# Designing a nanobody against an HflD homolog

The target is the high frequency lysogenization protein HflD homolog from Xanthomonadales.

Target sequence: MKDRALALAALLQALEAVTRLARQGQVPQELAEPLIASAFRIDADSTEAVYGGAAHLRVGLQLLAAHAGGQPGSSAPLARMGMNVLQVERSLAARQEMLRGLGRGIEDLAQASGHLPMLDPARLSGLGELYAQTISKLTPRVMVQGEPTVLSRSDVVLQIRALLMAAVRAAVLWRQLGGSYWDFFLRRGAIAEAARRWLRTIES

Starting nanobody, numbered sequentially rather than by an antibody scheme: DVQLQASGGGSVQAGGSLRLSCVASQNSYRAISMGWYRQVPGSQRERVALIGYFGTSYAGSVEGRFTISRDNAKNSIYLQMNNLKPEDSAVYYCRALYSRIYWGQGTQVTVSS

Folding the sequences together gives this model.
Amino acid sequence: MKDRALALAALLQALEAVTRLARQGQVPQELAEPLIASAFRIDADSTEAVYGGAAHLRVGLQLLAAHAGGQPGSSAPLARMGMNVLQVERSLAARQEMLRGLGRGIEDLAQASGHLPMLDPARLSGLGELYAQTISKLTPRVMVQGEPTVLSRSDVVLQIRALLMAAVRAAVLWRQLGGSYWDFFLRRGAIAEAARRWLRTIES
Amino acid sequence: DVQLQASGGGSVQAGGSLRLSCVASQNSYRAISMGWYRQVPGSQRERVALIGYFGTSYAGSVEGRFTISRDNAKNSIYLQMNNLKPEDSAVYYCRALYSRIYWGQGTQVTVSS
């Protein structure tokens, strides 16, 4: 459960970053950077290492604890968006050609932009374009609500799509760790406890 | 714990082929990633091929010559190595990431001129 909770925390943090970006046109670097970096980590030494350490997922862990525990600070729109991403990932898992194209595209982008900062516009735009060419064609679509003037900016839309790629990365990880929809019906207390355990580990 | 058993190494002339196999003691589809690394004495292990979250990845030096594949029914991954060169000579290790890294025992590949 501890590793599954970390993957769900990453999912919620990516979608929180998407939400802030869609409303304000920007998002704190420390919120987004570990998630974007995870999209380029094709392999890692541990589940935690996918994100460079659990401390980078503090906001996601707080959101997970609130949502799984039914606490103040939970958001029904955020939870619905999270469920939609998990459904989109199931559709993606059945599409071997699309998966191969995504893997190649991420490798090519990593090679072309590896000398640039992690949040450089070229890296974000590249991930956003890969998402648009592949995952955006799947059902259900992940609907992002925000300020119309912010969402009319192509640079913002590409950054949102880059963060949605990171959200899908977290959903793939959750499934690989044995995550299922039964976790949300039968194991919500265990999810909340695992998130709080992570948060205690980060504070020490 | 996960156990990985690697096999298929040996000696071959340059231009030849070998197929490495790695059998996992747990369902291979639950691995976050599985792949092959190689090590020449005095150097660090280098990644050769990987099955990751969106597909396969290869080191530039082996792309087009090596093919990694997975057979989930047999809990196995394979490395088909074609057009082998003397610089491919190394100990090859199977690696899997479940909740942590597991390594197989090395299998020697020797390519003679």

Every structure and binding outcome here is a computer prediction, not a measurement.

## CDR1 and the hydrophobic contacts

The binder's I32, in CDR1, rests against the target's L173 and L177. What does a swap of I to L at position 32 do?

Result: The modelled interaction gets weaker, and the starting design remains the incumbent. L32 keeps both contacts and adds the target's Q176, but the binder's L97 loses touch with the target's A44. Moving the side chain's branch point may alter how the nanobody sits.

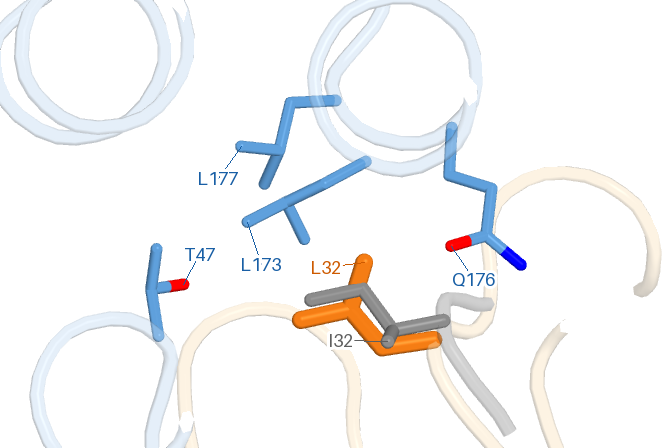
I to L at binder position 32 near the target's L173, Q176 and L177, with the old side chain gray, the new one orange and target residues blue. Dashes in these pictures mark polar contacts in a single prediction; only those that persist from model to model count as bonds in the text.

The binder's F54, in CDR2, sits in a pocket formed by the target's L92, L99, L102, I106, M165 and V168. Its L97, in CDR3, lies against the target's A44 and S46. What happens with F to W at position 54 together with L to I at position 97?

Result: The modelled interaction becomes much weaker, and the pair is dropped. No reliable binding arrangement emerges, and this candidate alone cannot show which swap is responsible.

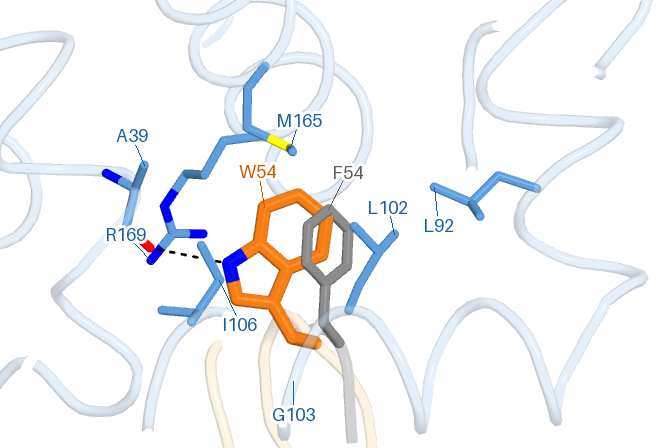
F to W at binder position 54, with target residues including L92, L102, I106 and M165.

## The rim at CDR3 and CDR1

In CDR3, the binder's S99 only grazes the target's D3, S46 and T47. How does S to H at position 99 fare?

Result: The modelled interaction holds about steady, so the incumbent stays. H99 brushes D3 and T47. Elsewhere, the binder's A31 gains a backbone hydrogen bond to the target's Q176, while F54 loses the target's V168. Position 99 seems too peripheral for this swap to matter.

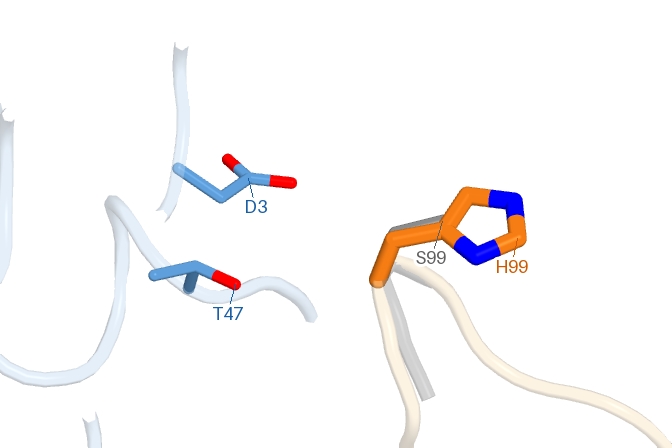
S to H at binder position 99, beside the target's D3 and T47.

The binder's R30, in CDR1, makes slight contact with the target's Q176 and G178. What follows from R to I at position 30?

Result: There is little change in the modelled interaction, and the swap is not kept. I30 does settle against Q176, but covering a polar side chain with a hydrophobic one probably earns little.

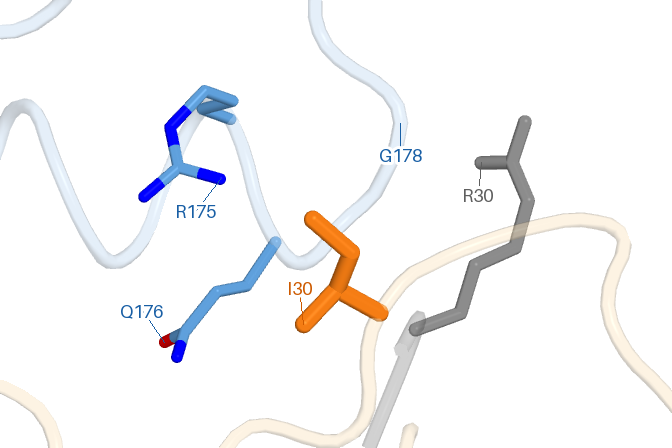
R to I at binder position 30, near the target's R175, Q176 and G178.

The binder's Y98, in CDR3, lightly touches the target's T47 and L177. What is the effect of Y to D at position 98?

Result: This candidate's modelled interaction is far weaker, and it is discarded. Its placement on the target is uncertain. Such light contacts do not explain the loss, but the tyrosine may help shape its own loop.

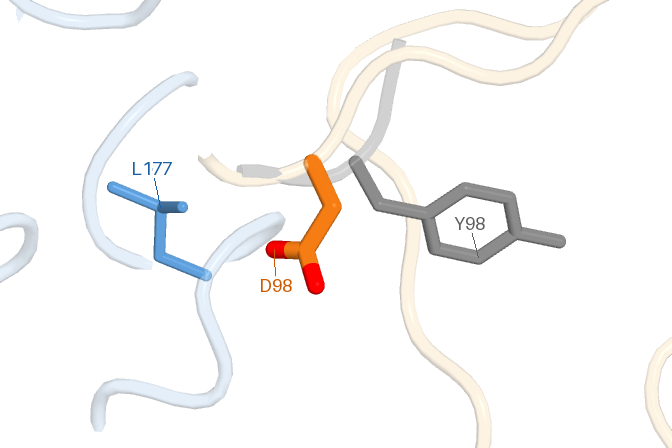
Y to D at binder position 98, with the target's L177.

The binder's R30 skims the target's Q176 and G178, and its L97 contacts the target's A44 and S46. What about R to T at position 30 with L to I at position 97?

Result: The modelled interaction weakens, no dependable pose is found, and neither swap is kept. Both candidates containing I97 have lost ground, which casts suspicion on it, though T30 may contribute here.

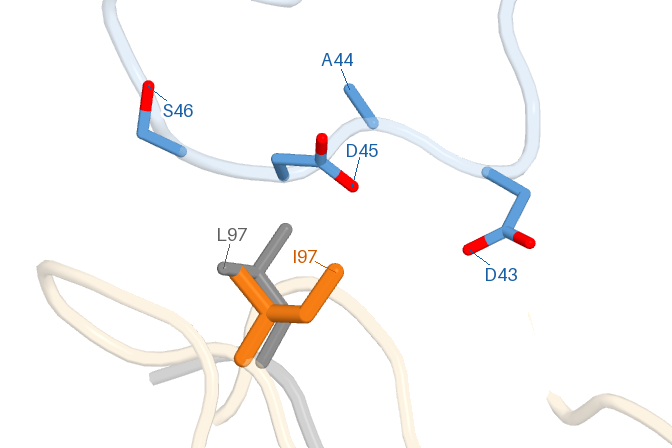
L to I at binder position 97, beside the target's D43, A44, D45 and S46.

## The pocket under CDR2

The binder's F54 is surrounded by nonpolar target side chains, including L99, L102 and I106. What does F to K at position 54 bring?

Result: A much weaker modelled interaction, with no trustworthy pose, leaves the incumbent in place. Lysine removes the aromatic surface and would bury a positive charge, which is probably costly in this pocket.

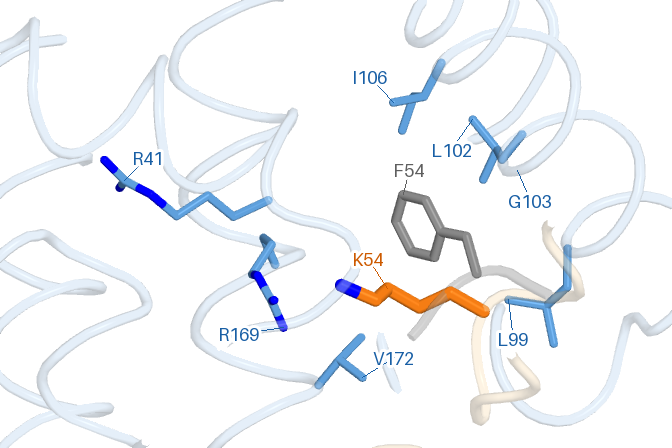
F to K at binder position 54, laid onto the earlier design's pose, with target residues including L99, L102, I106 and R169.

With the binder's F54 still against the target's L92, L99, L102, I106, M165 and V168, how does F to W at position 54 do by itself?

Result: The modelled interaction gets stronger, and this candidate becomes the incumbent. W54 contacts the target's L102, I106, V168 and R169 and hydrogen-bonds to its A39 backbone. The binder's Y53 gives up its own bond to A39, leaving A39 and I42 for the target's L99 and V172. The binder's A31 also gains a backbone hydrogen bond to the target's Q176.

Tryptophan likely suits the pocket because it offers a broad nonpolar face along with a ring NH that can donate a hydrogen bond. The result also points to I97 as the problem in the earlier pairing with W54.

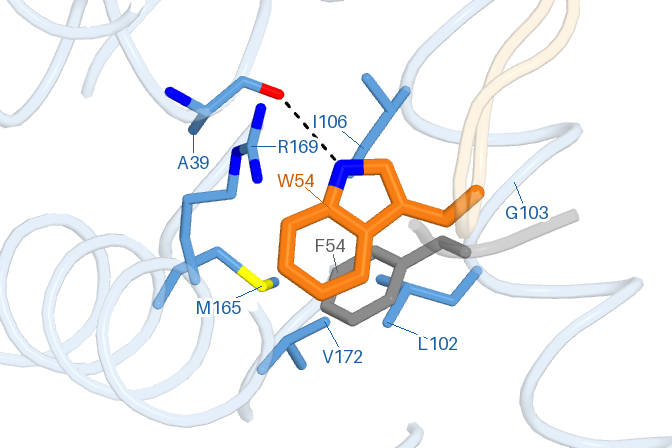
F to W at binder position 54, among target residues including A39, L102, I106 and R169.

## Around the target's Q176

The binder's A31, in CDR1, now hydrogen-bonds through its backbone to the target's Q176. What comes of A to S at position 31?

Result: The modelled interaction weakens sharply, so A31 stays. The candidate has no well-defined pose. Serine could make the same backbone bond, so the contacts offer no explanation, although its hydroxyl might disturb the loop's shape.

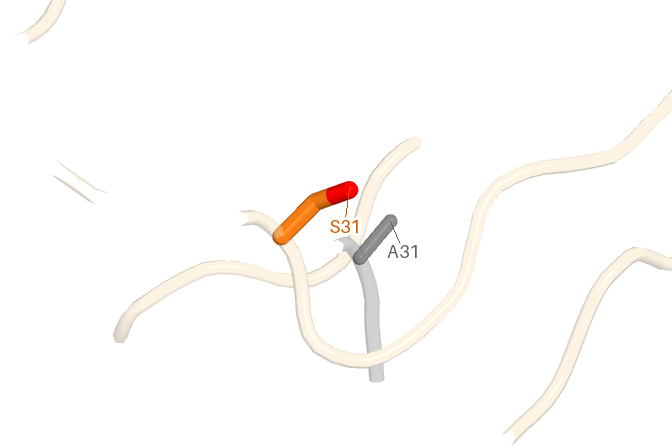
A to S at binder position 31, with no target residue close enough to draw.

The backbone of the binder's Y29, also in CDR1, hydrogen-bonds to the target's Q176 as well. What does Y to D at position 29 do?

Result: The modelled interaction strengthens, and D29 joins W54 in the incumbent. The aspartate only brushes the target's R175 and Q176, so direct contacts do not account for the gain. A negative charge near R175 may be favorable even without a steady salt bridge.

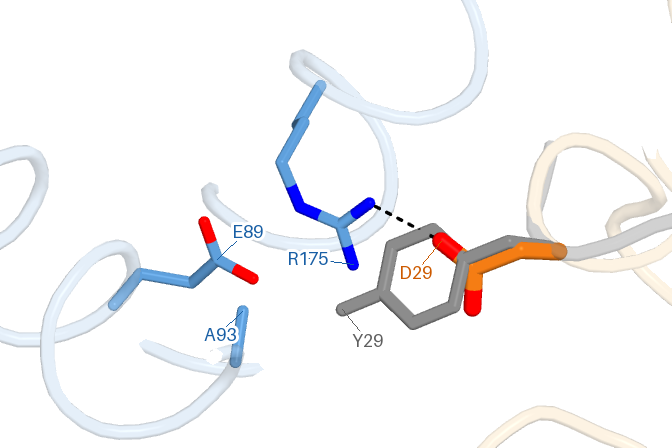
Y to D at binder position 29, with the target's E89, A93 and R175.

In this incumbent, the binder's Y98 just grazes the target's T47. How does Y to F at position 98 compare?

Result: Far weaker is the verdict on the modelled interaction, and Y98 is retained. F98 skims the target's L177. In CDR1, R30 and A31 lose the target's Q176 while I32 gains Q176 and L177. The binder's Y37 gains a hydrogen bond to the target's D43, and Y53 leaves the target's L99. Since both D and F fare badly here, the ring and hydroxyl together may help position the loops.

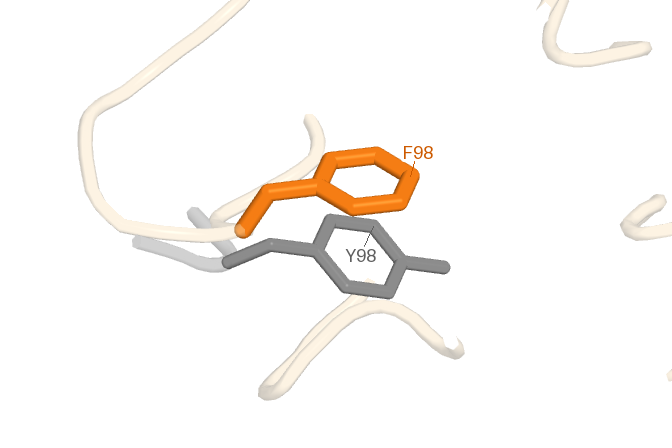
Y to F at binder position 98, with no target residue near enough to be shown.

## The acidic loop and E107

The binder's R95, in CDR3, forms a salt bridge with the target's D45 and a hydrogen bond to its A44 backbone. What happens with R to K at position 95?

Result: The modelled interaction gets much weaker, and the swap is rejected. K95 pairs with the target's D43 instead. The binder's W54 gains the target's M165, but Y53 loses a hydrogen bond to the target's R175, and T56 loses contacts with its E107. Charge alone seems insufficient, perhaps because arginine's flat guanidinium group can engage D45 and A44 at once.

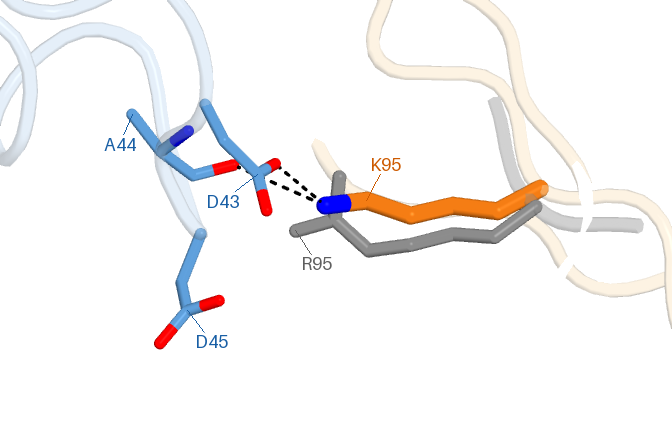
R to K at binder position 95, beside the target's D43, A44 and D45.

The binder's D29 lies lightly against the target's R175 and Q176, while its R95 holds the target's A44 and D45. What follows from D to P at position 29 with R to N at position 95?

Result: With a weaker modelled interaction, this pair is set aside. Neither new residue keeps a stable target contact, and the nanobody shifts, its I32 taking over the target's Q176 from R30 and A31. Losing either charge could matter, and the effects cannot be separated.

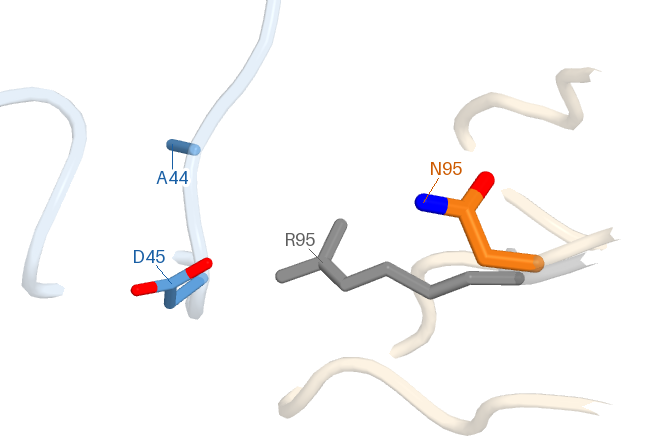
R to N at binder position 95, with the target's A44 and D45.

In CDR2, the binder's G55 grazes the target's I42 and E107, and its T56 rests on E107 and hydrogen-bonds to it. What is the effect of G to S at position 55 with T to R at position 56?

Result: The modelled interaction grows stronger, and both swaps enter the incumbent. S55 lies against E107, while R56 keeps the backbone hydrogen bond and adds a salt bridge to it. The binder's W54 gains packing against the target's A39 and M165 but loses V168. Charge pairing is a plausible reason, though neither swap is tested alone.

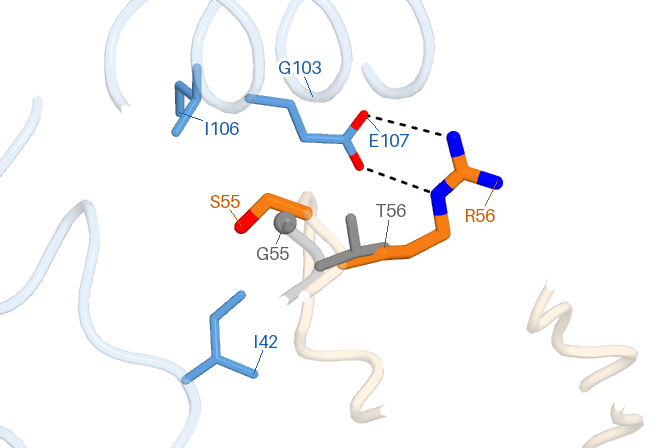
G to S at binder position 55 and T to R at position 56, with the target's I42, G103, I106 and E107.

The binder's I101, in CDR3, leans on the target's D45. What does I to Q at position 101 change?

Result: The modelled interaction is essentially unchanged, and the incumbent stands. Q101 also leans on D45, and the binder's D29 forms a salt bridge with the target's R175. Position 101 appears to accept a polar or a nonpolar side chain.

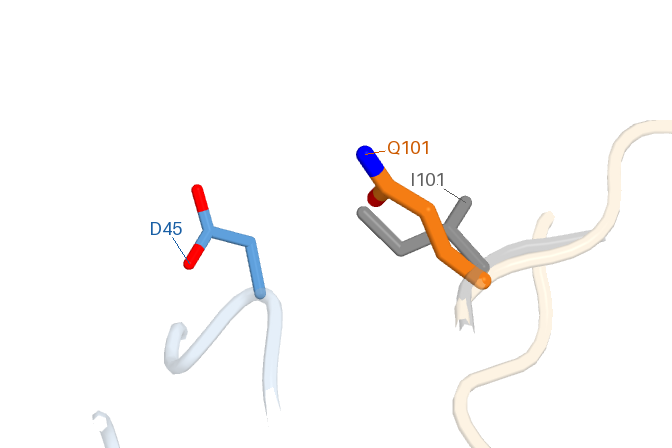
I to Q at binder position 101, beside the target's D45.

## The whole interface

The best design carries Y to D at position 29, F to W at position 54, G to S at position 55 and T to R at position 56. Its modelled interaction is far stronger than the starting design's, and its interface is predicted with confidence.

Final sequence: DVQLQASGGGSVQAGGSLRLSCVASQNSDRAISMGWYRQVPGSQRERVALIGYWSRSYAGSVEGRFTISRDNAKNSIYLQMNNLKPEDSAVYYCRALYSRIYWGQGTQVTVSS

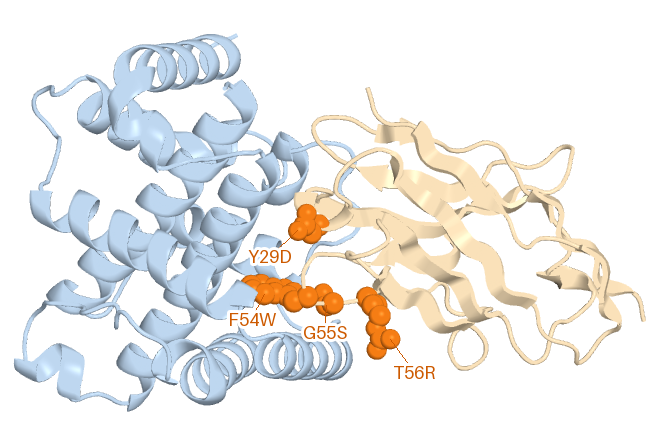
The final complex, with the target pale blue, the binder pale orange and the side chains that differ from the start as orange spheres.

The predictions favor a large aromatic residue at binder position 54, with tryptophan filling the target's pocket around L99, L102, I106 and M165 and bonding to the A39 backbone. Beside it, the binder's Y53 covers the target's L99 and V172, while L50 and S57 cover the target's I42.

Around this core they favor complementary charges: the binder's R95 at the target's D45, R56 with S55 at the target's E107, and D29 near the target's R175. CDR1 meets the target's Q176 largely through its backbone, and the binder's I32 rests on the target's L173.

Binder positions 30, 99 and 101 tolerate the single swaps tried. The predictions argue against lysine at position 54, against replacing Y98 despite its slight contact, and against several seemingly mild changes: leucine at 32, serine at 31, lysine at 95 and probably isoleucine at 97.